# Designing a minibinder against a SprT-like protein

The target is a SprT-like domain-containing protein from Beutenbergiaceae.

Target sequence: MELFAARHLALGLMRQHGLGRWKLTFDRAKVRAGQCRFDRHEISLSRPLTLLHDEAEVTETVLHEIAHALVGPSHHHDDVWKAKARALGARGETTLRTDKRPPAAWVGTCPAGHEVHRHQRPSRPRSCARCSRTFDLDALVTWRWNGQVVPMTSAYQAELAEVRQLYGVARGA

Starting binder: DLDEAFDFYLEIFEFFRQAIKKTKDPKVKEELKRMRKRKKERMKEYFDREFEEKKKRGEFDPDLSSAVSEFLNSKQ

This is the structural model for those sequences.
């Protein structure tokens, strides 16, 4: 669904259900379709999932988050929330019934065996955040597409070469 | 993905900060500072180009643009 159309749909539903003063934003989430931010009076939708979902799927996500906003932050997916979600016309389920998600064809592995999943070919090097809070070449993530080692982009290769040079200079100290 | 690119730059500049702090050799410290300055220039060039392309497609994210500008204008 186009983001402009999704914004229009979501704001309309929010006004219909008493959230006309709340904001709608888009975020980077690739697994969670929506989020209710009670302290900001804000509903946030996943940009990548919204682009992949149809109007019915976006409606379900928006109604799910509206239910959270109406019942309050102490009701995760309990019976109070489920009752409200069903009253709004949503299914009242914890997750979307559909499995429409971007496939995670890219799997990155660090030397310690931790995995990172991406839907698109990574354009820049990454180190494992579980192994180090800062970029650490000893925790460099290496990538496979559908289980196969494939060439990374020229931009990726150039950035990795710079990181190796940087690390060599820092270690020479 | 511009968000992922920004996260990469944040991680790299944190590495620069730690490495410069820990380095005792003045020649190595100065080389690291030159590399950091050049990297900031390349980061600015990259995001200036990408944000201009996003504006042409109606996909400009002003919150990300502000975050990038604030970072580039910082003294890190």

Every structure and binding outcome here comes from prediction, and nothing has been measured.

## The aromatic face of binder helix 1

What happens when the binder takes Y to K at position 9, F to L at position 15 and F to Y at position 16?

Computed binding goes down sharply, and the starting design remains the incumbent, the best so far. Its Y9 lies against target R124, F15 against target L166, Y167 and A170, and F16 against target L166. The variant cannot be placed reliably. Lost aromatic packing may be the cause, but no single mutation can be blamed.

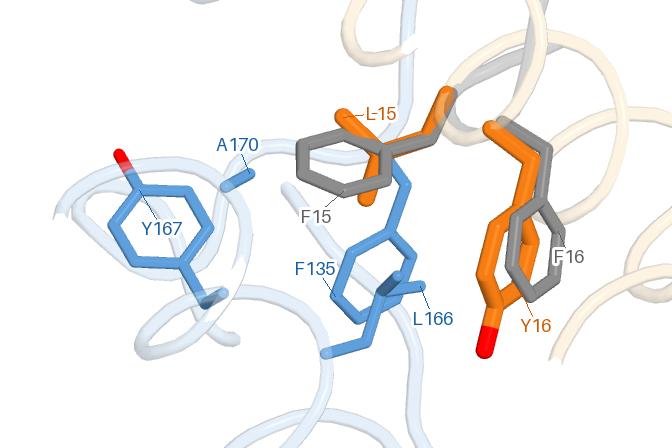
F to L at position 15 and F to Y at position 16, overlaid on the earlier pose near target L166, Y167 and A170, with old side chains gray, new ones orange and target residues blue. The close-ups each come from a single predicted structure, whose polar contacts are dashed; the text goes by what most predictions agree on, which may be fewer bonds.

How does the binder fare with E to Q at position 14, F to Y at position 15 and E to A at position 70?

The modelled interface improves, and all three mutations are carried forward. Y15 keeps the ring's contacts with target L166, Y167 and A170 while adding a hydroxyl. Position 14 lets go of target T134, binder T23 loses target A173, and position 70 has no lasting contact before or after. The contacts do not explain the gain.

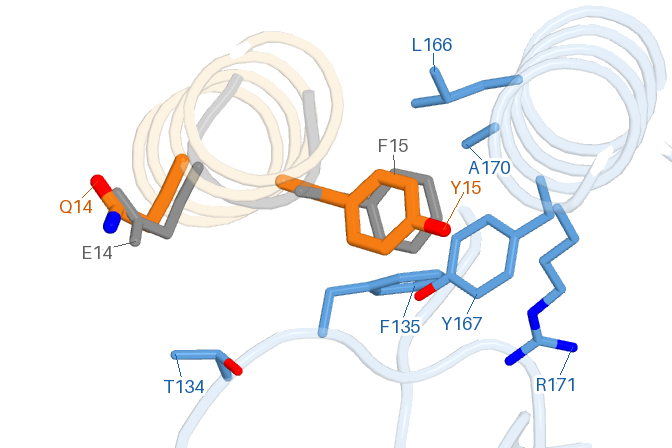
F to Y at position 15 and E to Q at position 14, with target T134, L166, Y167 and A170.

What follows from F to V at position 8, Y to R at position 46 and E to K at position 59?

This step is predicted to weaken binding greatly and is dropped. Binder F8 had nestled among target R124, P125, F135, E159 and V163, Y46 had touched and hydrogen-bonded to target R124, and E59 had no steady partner. No dependable pose emerges. Valine may underfill the F8 site, and R46 may repel target R124.

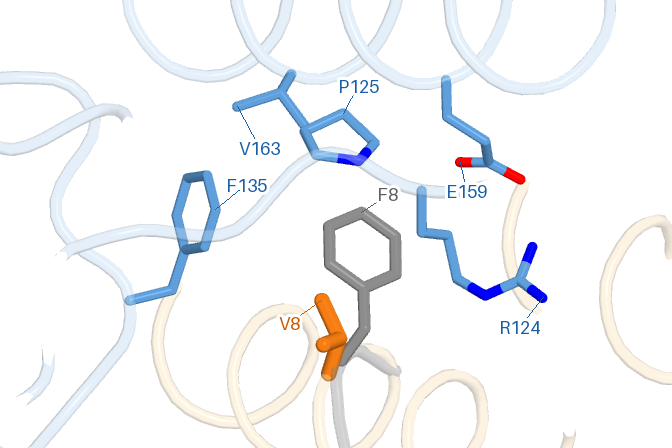
F to V at position 8, overlaid on the earlier pose among target R124, P125, F135, E159 and V163.

And F to L at position 8, on its own?

It is computed to be highly unfavorable, so F8 stays. Leucine is also hydrophobic, yet the binder no longer docks convincingly. The site between target R124, P125 and V163 probably needs the breadth of a flat ring.

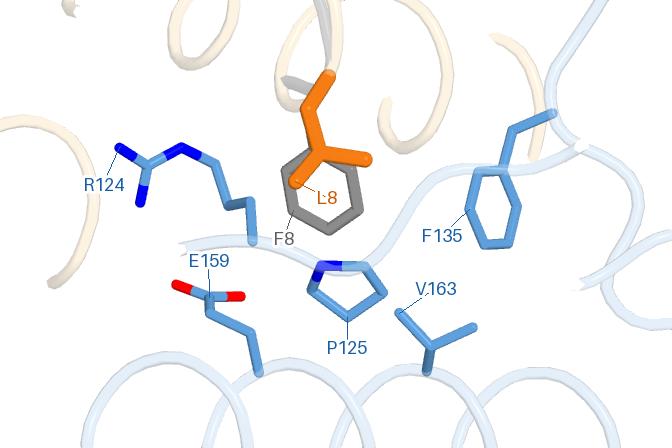
F to L at position 8, overlaid on the earlier pose beside target R124, P125 and V163.

## The start of helix 1 and the charged contacts

What does A to V at position 5 do?

It is predicted to boost binding, and V5 joins the incumbent. Both side chains rest against target R124. Arginine has a hydrocarbon stem beneath its charged tip, and valine's extra methyl groups plausibly cover more of it.

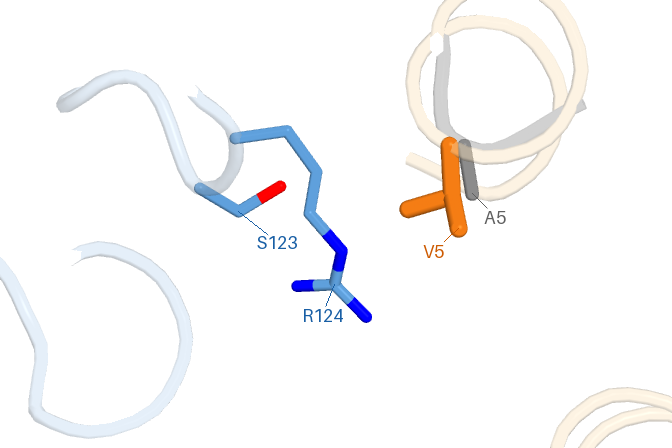
A to V at position 5, with the old binder overlaid on the new pose beside target S123 and R124.

How do F to I at position 8, I to Y at position 12 and K to R at position 39 turn out?

The modelled interface deteriorates badly, and none is kept. The variant has no trustworthy placement. Losing the F8 ring could be enough, though tyrosine may also crowd the spot where I12 met target F135. Arginine retains the charge that paired K39 with target E159 and E162.

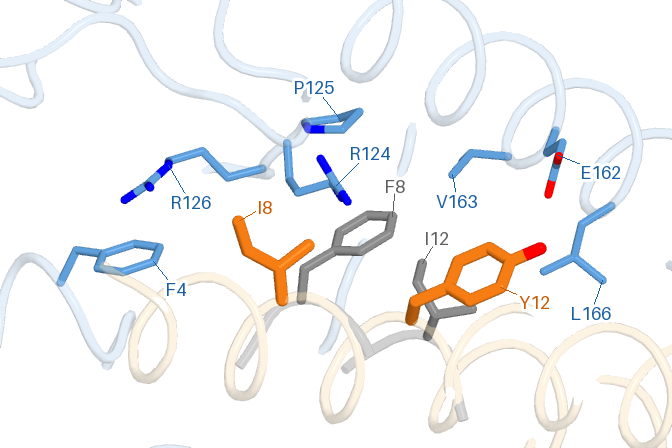
F to I at position 8 and I to Y at position 12, overlaid on the earlier pose near target R124, P125, V163 and L166.

What comes of Q to M at position 18, K to I at position 39 and L to F at position 64?

Computed binding goes far down, and the incumbent holds. Binder Q18 had only grazed target T134 and L64 had no regular contact, while K39 formed salt bridges with target E159 and E162. Removing that charge is a likely reason the pose becomes uncertain, although this step does not isolate it.

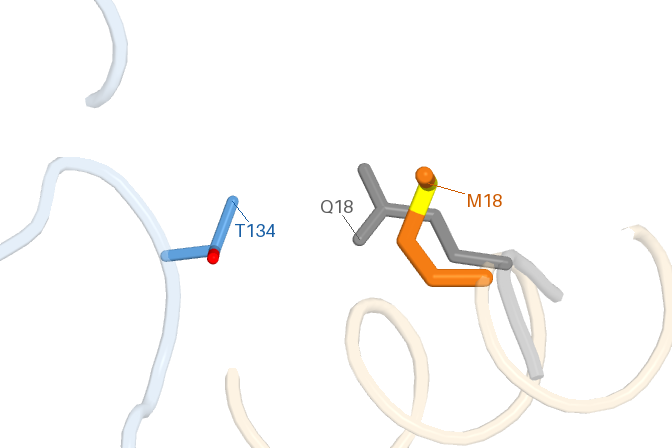
Q to M at position 18, overlaid on the earlier pose next to target T134.

What is the effect of E to A at position 4?

The mutation is predicted to diminish binding severely and is discarded. Binder E4 only brushes target R126 in the incumbent, which hardly explains why the variant finds no reliable pose. In the starting design, however, it formed salt bridges with target R118 and R126, so attraction to this basic patch may matter.

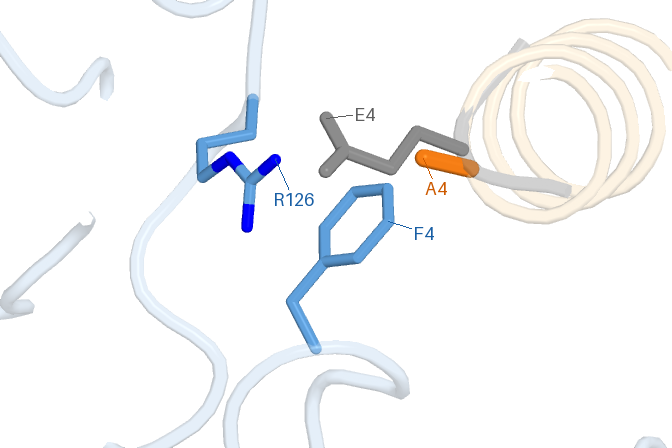
E to A at position 4, overlaid on the earlier pose with target F4 and R126.

## Around target F135, L166 and V169

Where do E to Q at position 11, F to M at position 16 and V to I at position 28 lead?

Computed binding goes up, making this variant the incumbent. Each position keeps its target partner: F135 for Q11, L166 for M16 and V169 for I28. The pose shifts, and binder I12 now also reaches target V163. A neutral amide, a flexible methionine and a larger branched side chain may together fit this hydrophobic surface better.

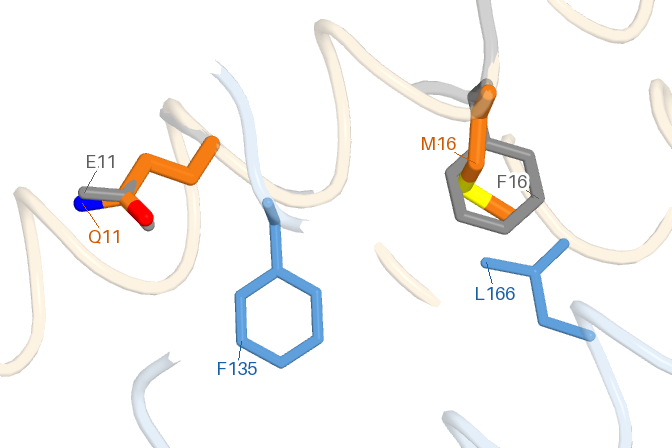
E to Q at position 11 and F to M at position 16, with the old binder overlaid on the new pose by target F135 and L166.

What about F to I at position 8, E to R at position 31 and D to V at position 61?

The combination is computed to be unfavorable and is set aside. The binder sits differently: I8 meets target K30 instead of the F8 site, and position 31 leaves target V169 for a salt bridge with target E93. Position 61 stays without a steady partner. The new salt bridge apparently does not make up for the arrangement lost.

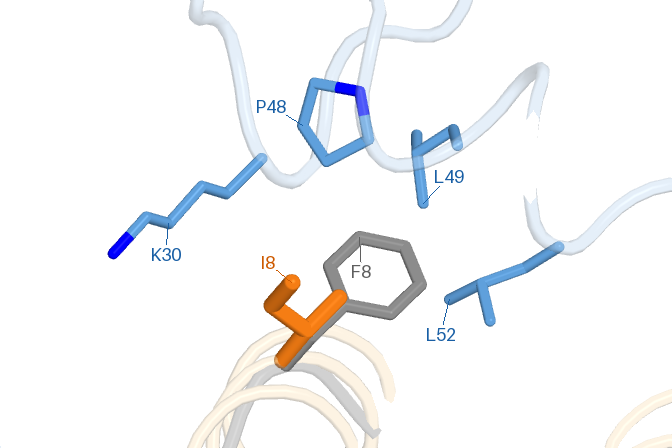
F to I at position 8, with the old binder overlaid on the new pose near target K30, P48, L49 and L52.

How does the design respond to Q to M at position 11, I to L at position 12 and Y to F at position 15?

The modelled interface deteriorates, leaving the incumbent in place. M11 adds target T134 to F135, L12 trades target F135 and V163 for L166, and F15 loses target A170. Binder F8 and Q14 pick up target F135 and T134 respectively, but Y9 loses its hydrogen bond to target E159. The losses seem to outweigh the additions.

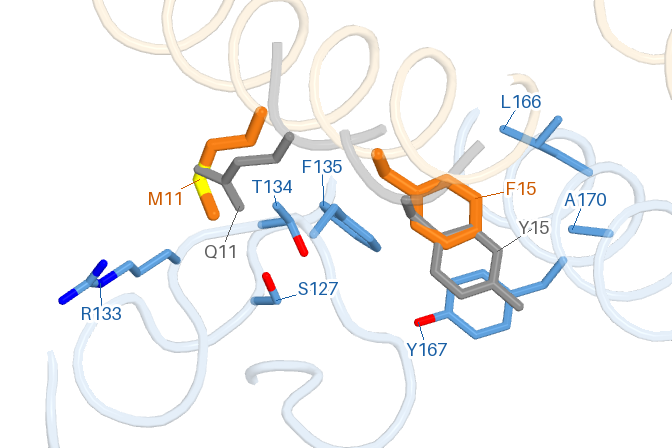
Y to F at position 15 and Q to M at position 11, with target T134, F135, L166, Y167 and A170.

What if the only mutation is Q to F at position 11?

It is predicted to weaken binding, so Q11 remains. The ring still touches target F135, and as the pose shifts, binder F8 gains target F135 and Q14 gains target T134. These contacts leave the decline unexplained, though the added bulk may nudge the helix into a poorer fit.

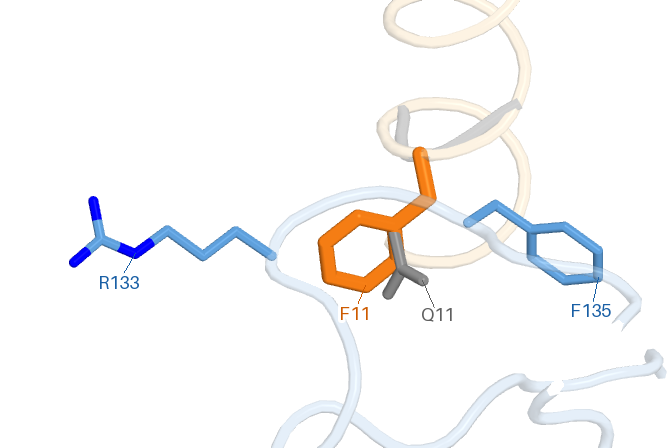
Q to F at position 11, with the old binder overlaid on the new pose beside target R133 and F135.

## Along binder helices 1 and 2

How does R to V at position 57 compare?

Computed binding stays about level, and the mutation is not adopted. Neither side chain at this helix 2 position steadily touches the target. A hydrogen bond appears between binder E59 and target Q35, with no evident benefit.

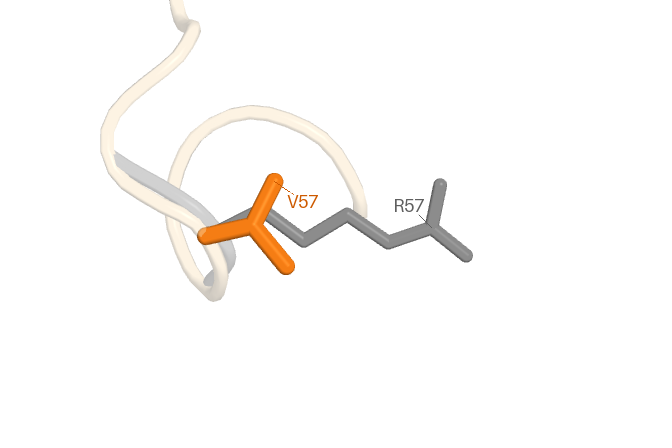
R to V at position 57, with the old binder overlaid on the new pose and no target residue near enough to draw.

What results from V to L at position 5, F to I at position 8 and D to V at position 63?

This step is computed to be strongly unfavorable, and the incumbent stands. V5 and F8 had both leaned on target R124, while D63 had no stable contact. The variant's placement is uncertain. The missing ring is again a suspect, so little can be concluded about leucine at position 5.

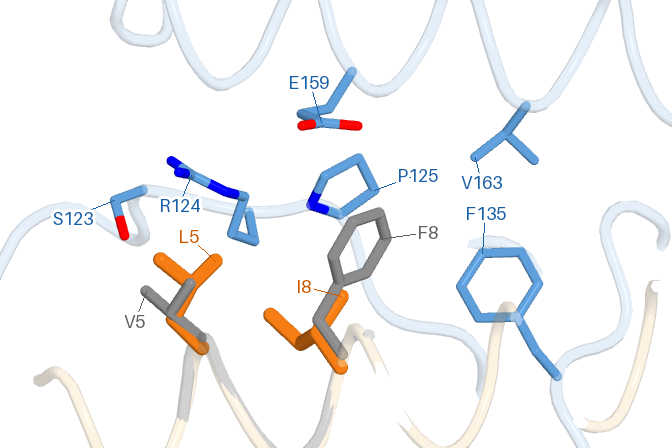
F to I at position 8 and V to L at position 5, overlaid on the earlier pose near target R124, P125 and V163.

How do Y to V at position 9, M to F at position 16 and E to D at position 31 play out?

They are predicted to diminish binding greatly and are not retained. No clear pose forms. Valine cannot supply Y9's hydrogen bond to target E159, and aspartate may fall short of target V169, which E31 touched. Phenylalanine at position 16 sat against target L166 in earlier incumbents, making it a less obvious cause.

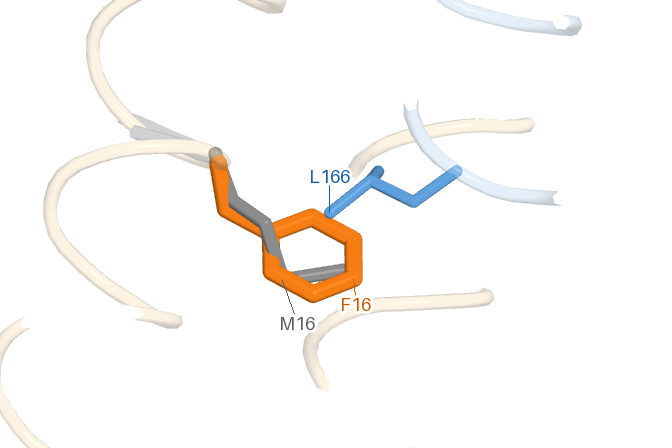
M to F at position 16, overlaid on the earlier pose next to target L166.

What happens with Y to W at position 9, I to Q at position 28 and L to M at position 32?

Computed binding goes down steeply, and the incumbent is unchanged. The variant cannot be docked with confidence. Tryptophan lacks the hydroxyl that Y9 offers target E159, glutamine puts a polar group where I28 met target V169, and methionine reshapes the side chain that covered target V169 and A170. Any of these could contribute.

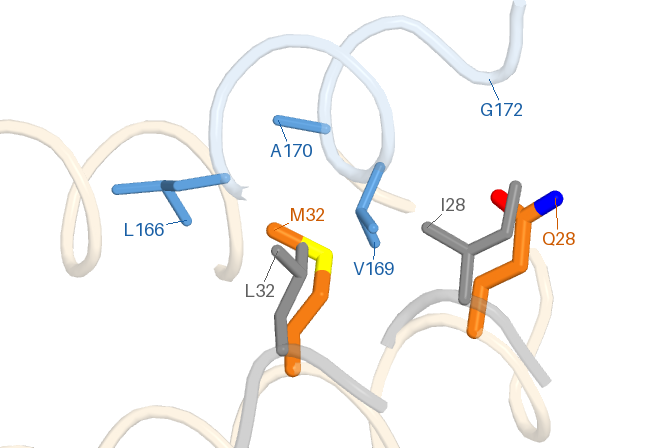
L to M at position 32 and I to Q at position 28, overlaid on the earlier pose by target L166, V169 and A170.

What do F to V at position 8, I to V at position 12 and Y to H at position 15 bring?

The modelled interface deteriorates markedly, and the step is rejected. All three side chains shrink, and no reliable pose remains. This probably loosens packing along helix 1, from target R124 and P125 through F135 and V163 to L166, Y167 and A170.

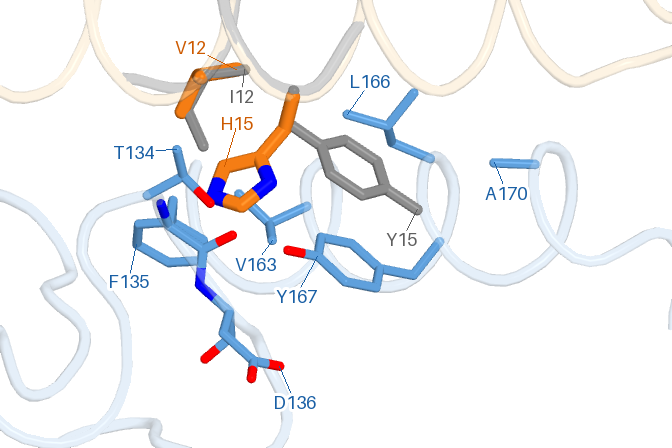
Y to H at position 15 and I to V at position 12, overlaid on the earlier pose near target F135, V163, L166 and Y167.

## The whole interface

The best design overall: DLDEVFDFYLQIFQYMRQAIKKTKDPKIKEELKRMRKRKKERMKEYFDREFEEKKKRGEFDPDLSSAVSAFLNSKQ

It differs from the start by carrying V5, Q11, Q14, Y15, M16, I28 and A70. Together these mutations are predicted to strengthen binding greatly, and the interface is modelled with confidence.

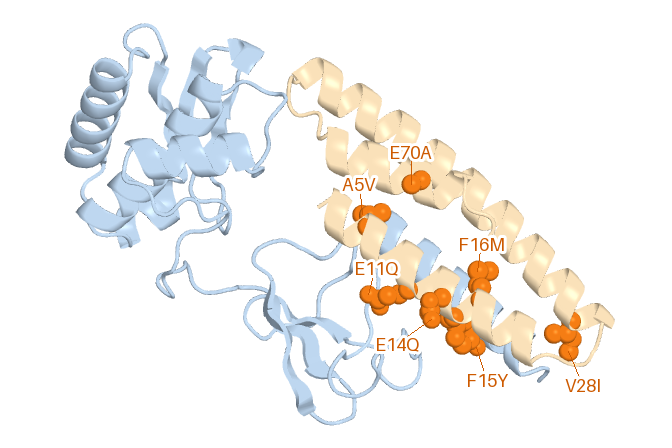
The final complex, with the target pale blue, the binder pale orange and side chains that differ from the start as orange spheres.

On binder helix 1, the predictions favor phenylalanine at position 8, set among target R124, P125, E159 and V163. They also favor valine over alanine at position 5, against target R124, and glutamate at position 4, which ends up paired with target R118. Beside target F135, glutamine at position 11 does better than phenylalanine. Each of these preferences rests on a single mutation.

Other preferences are less certain because they come from combined steps. They include Y9 as a hydrogen-bond donor to target E159, branched I12 against target F135 and V163, and aromatic Y15 with flexible M16 around target L166. On helix 2, the favored model surrounds target V169 with hydrophobic I28, L32 and M35, alongside E31, and meets target E159 and E162 with positive K39, joined at E162 by R42. Binder M35 and R42 are never varied.

The predictions argue against aliphatic replacements for F8, alanine at position 4 and phenylalanine at position 11. More tentatively, they discourage replacing Y9 or I12 and removing the charge at position 39.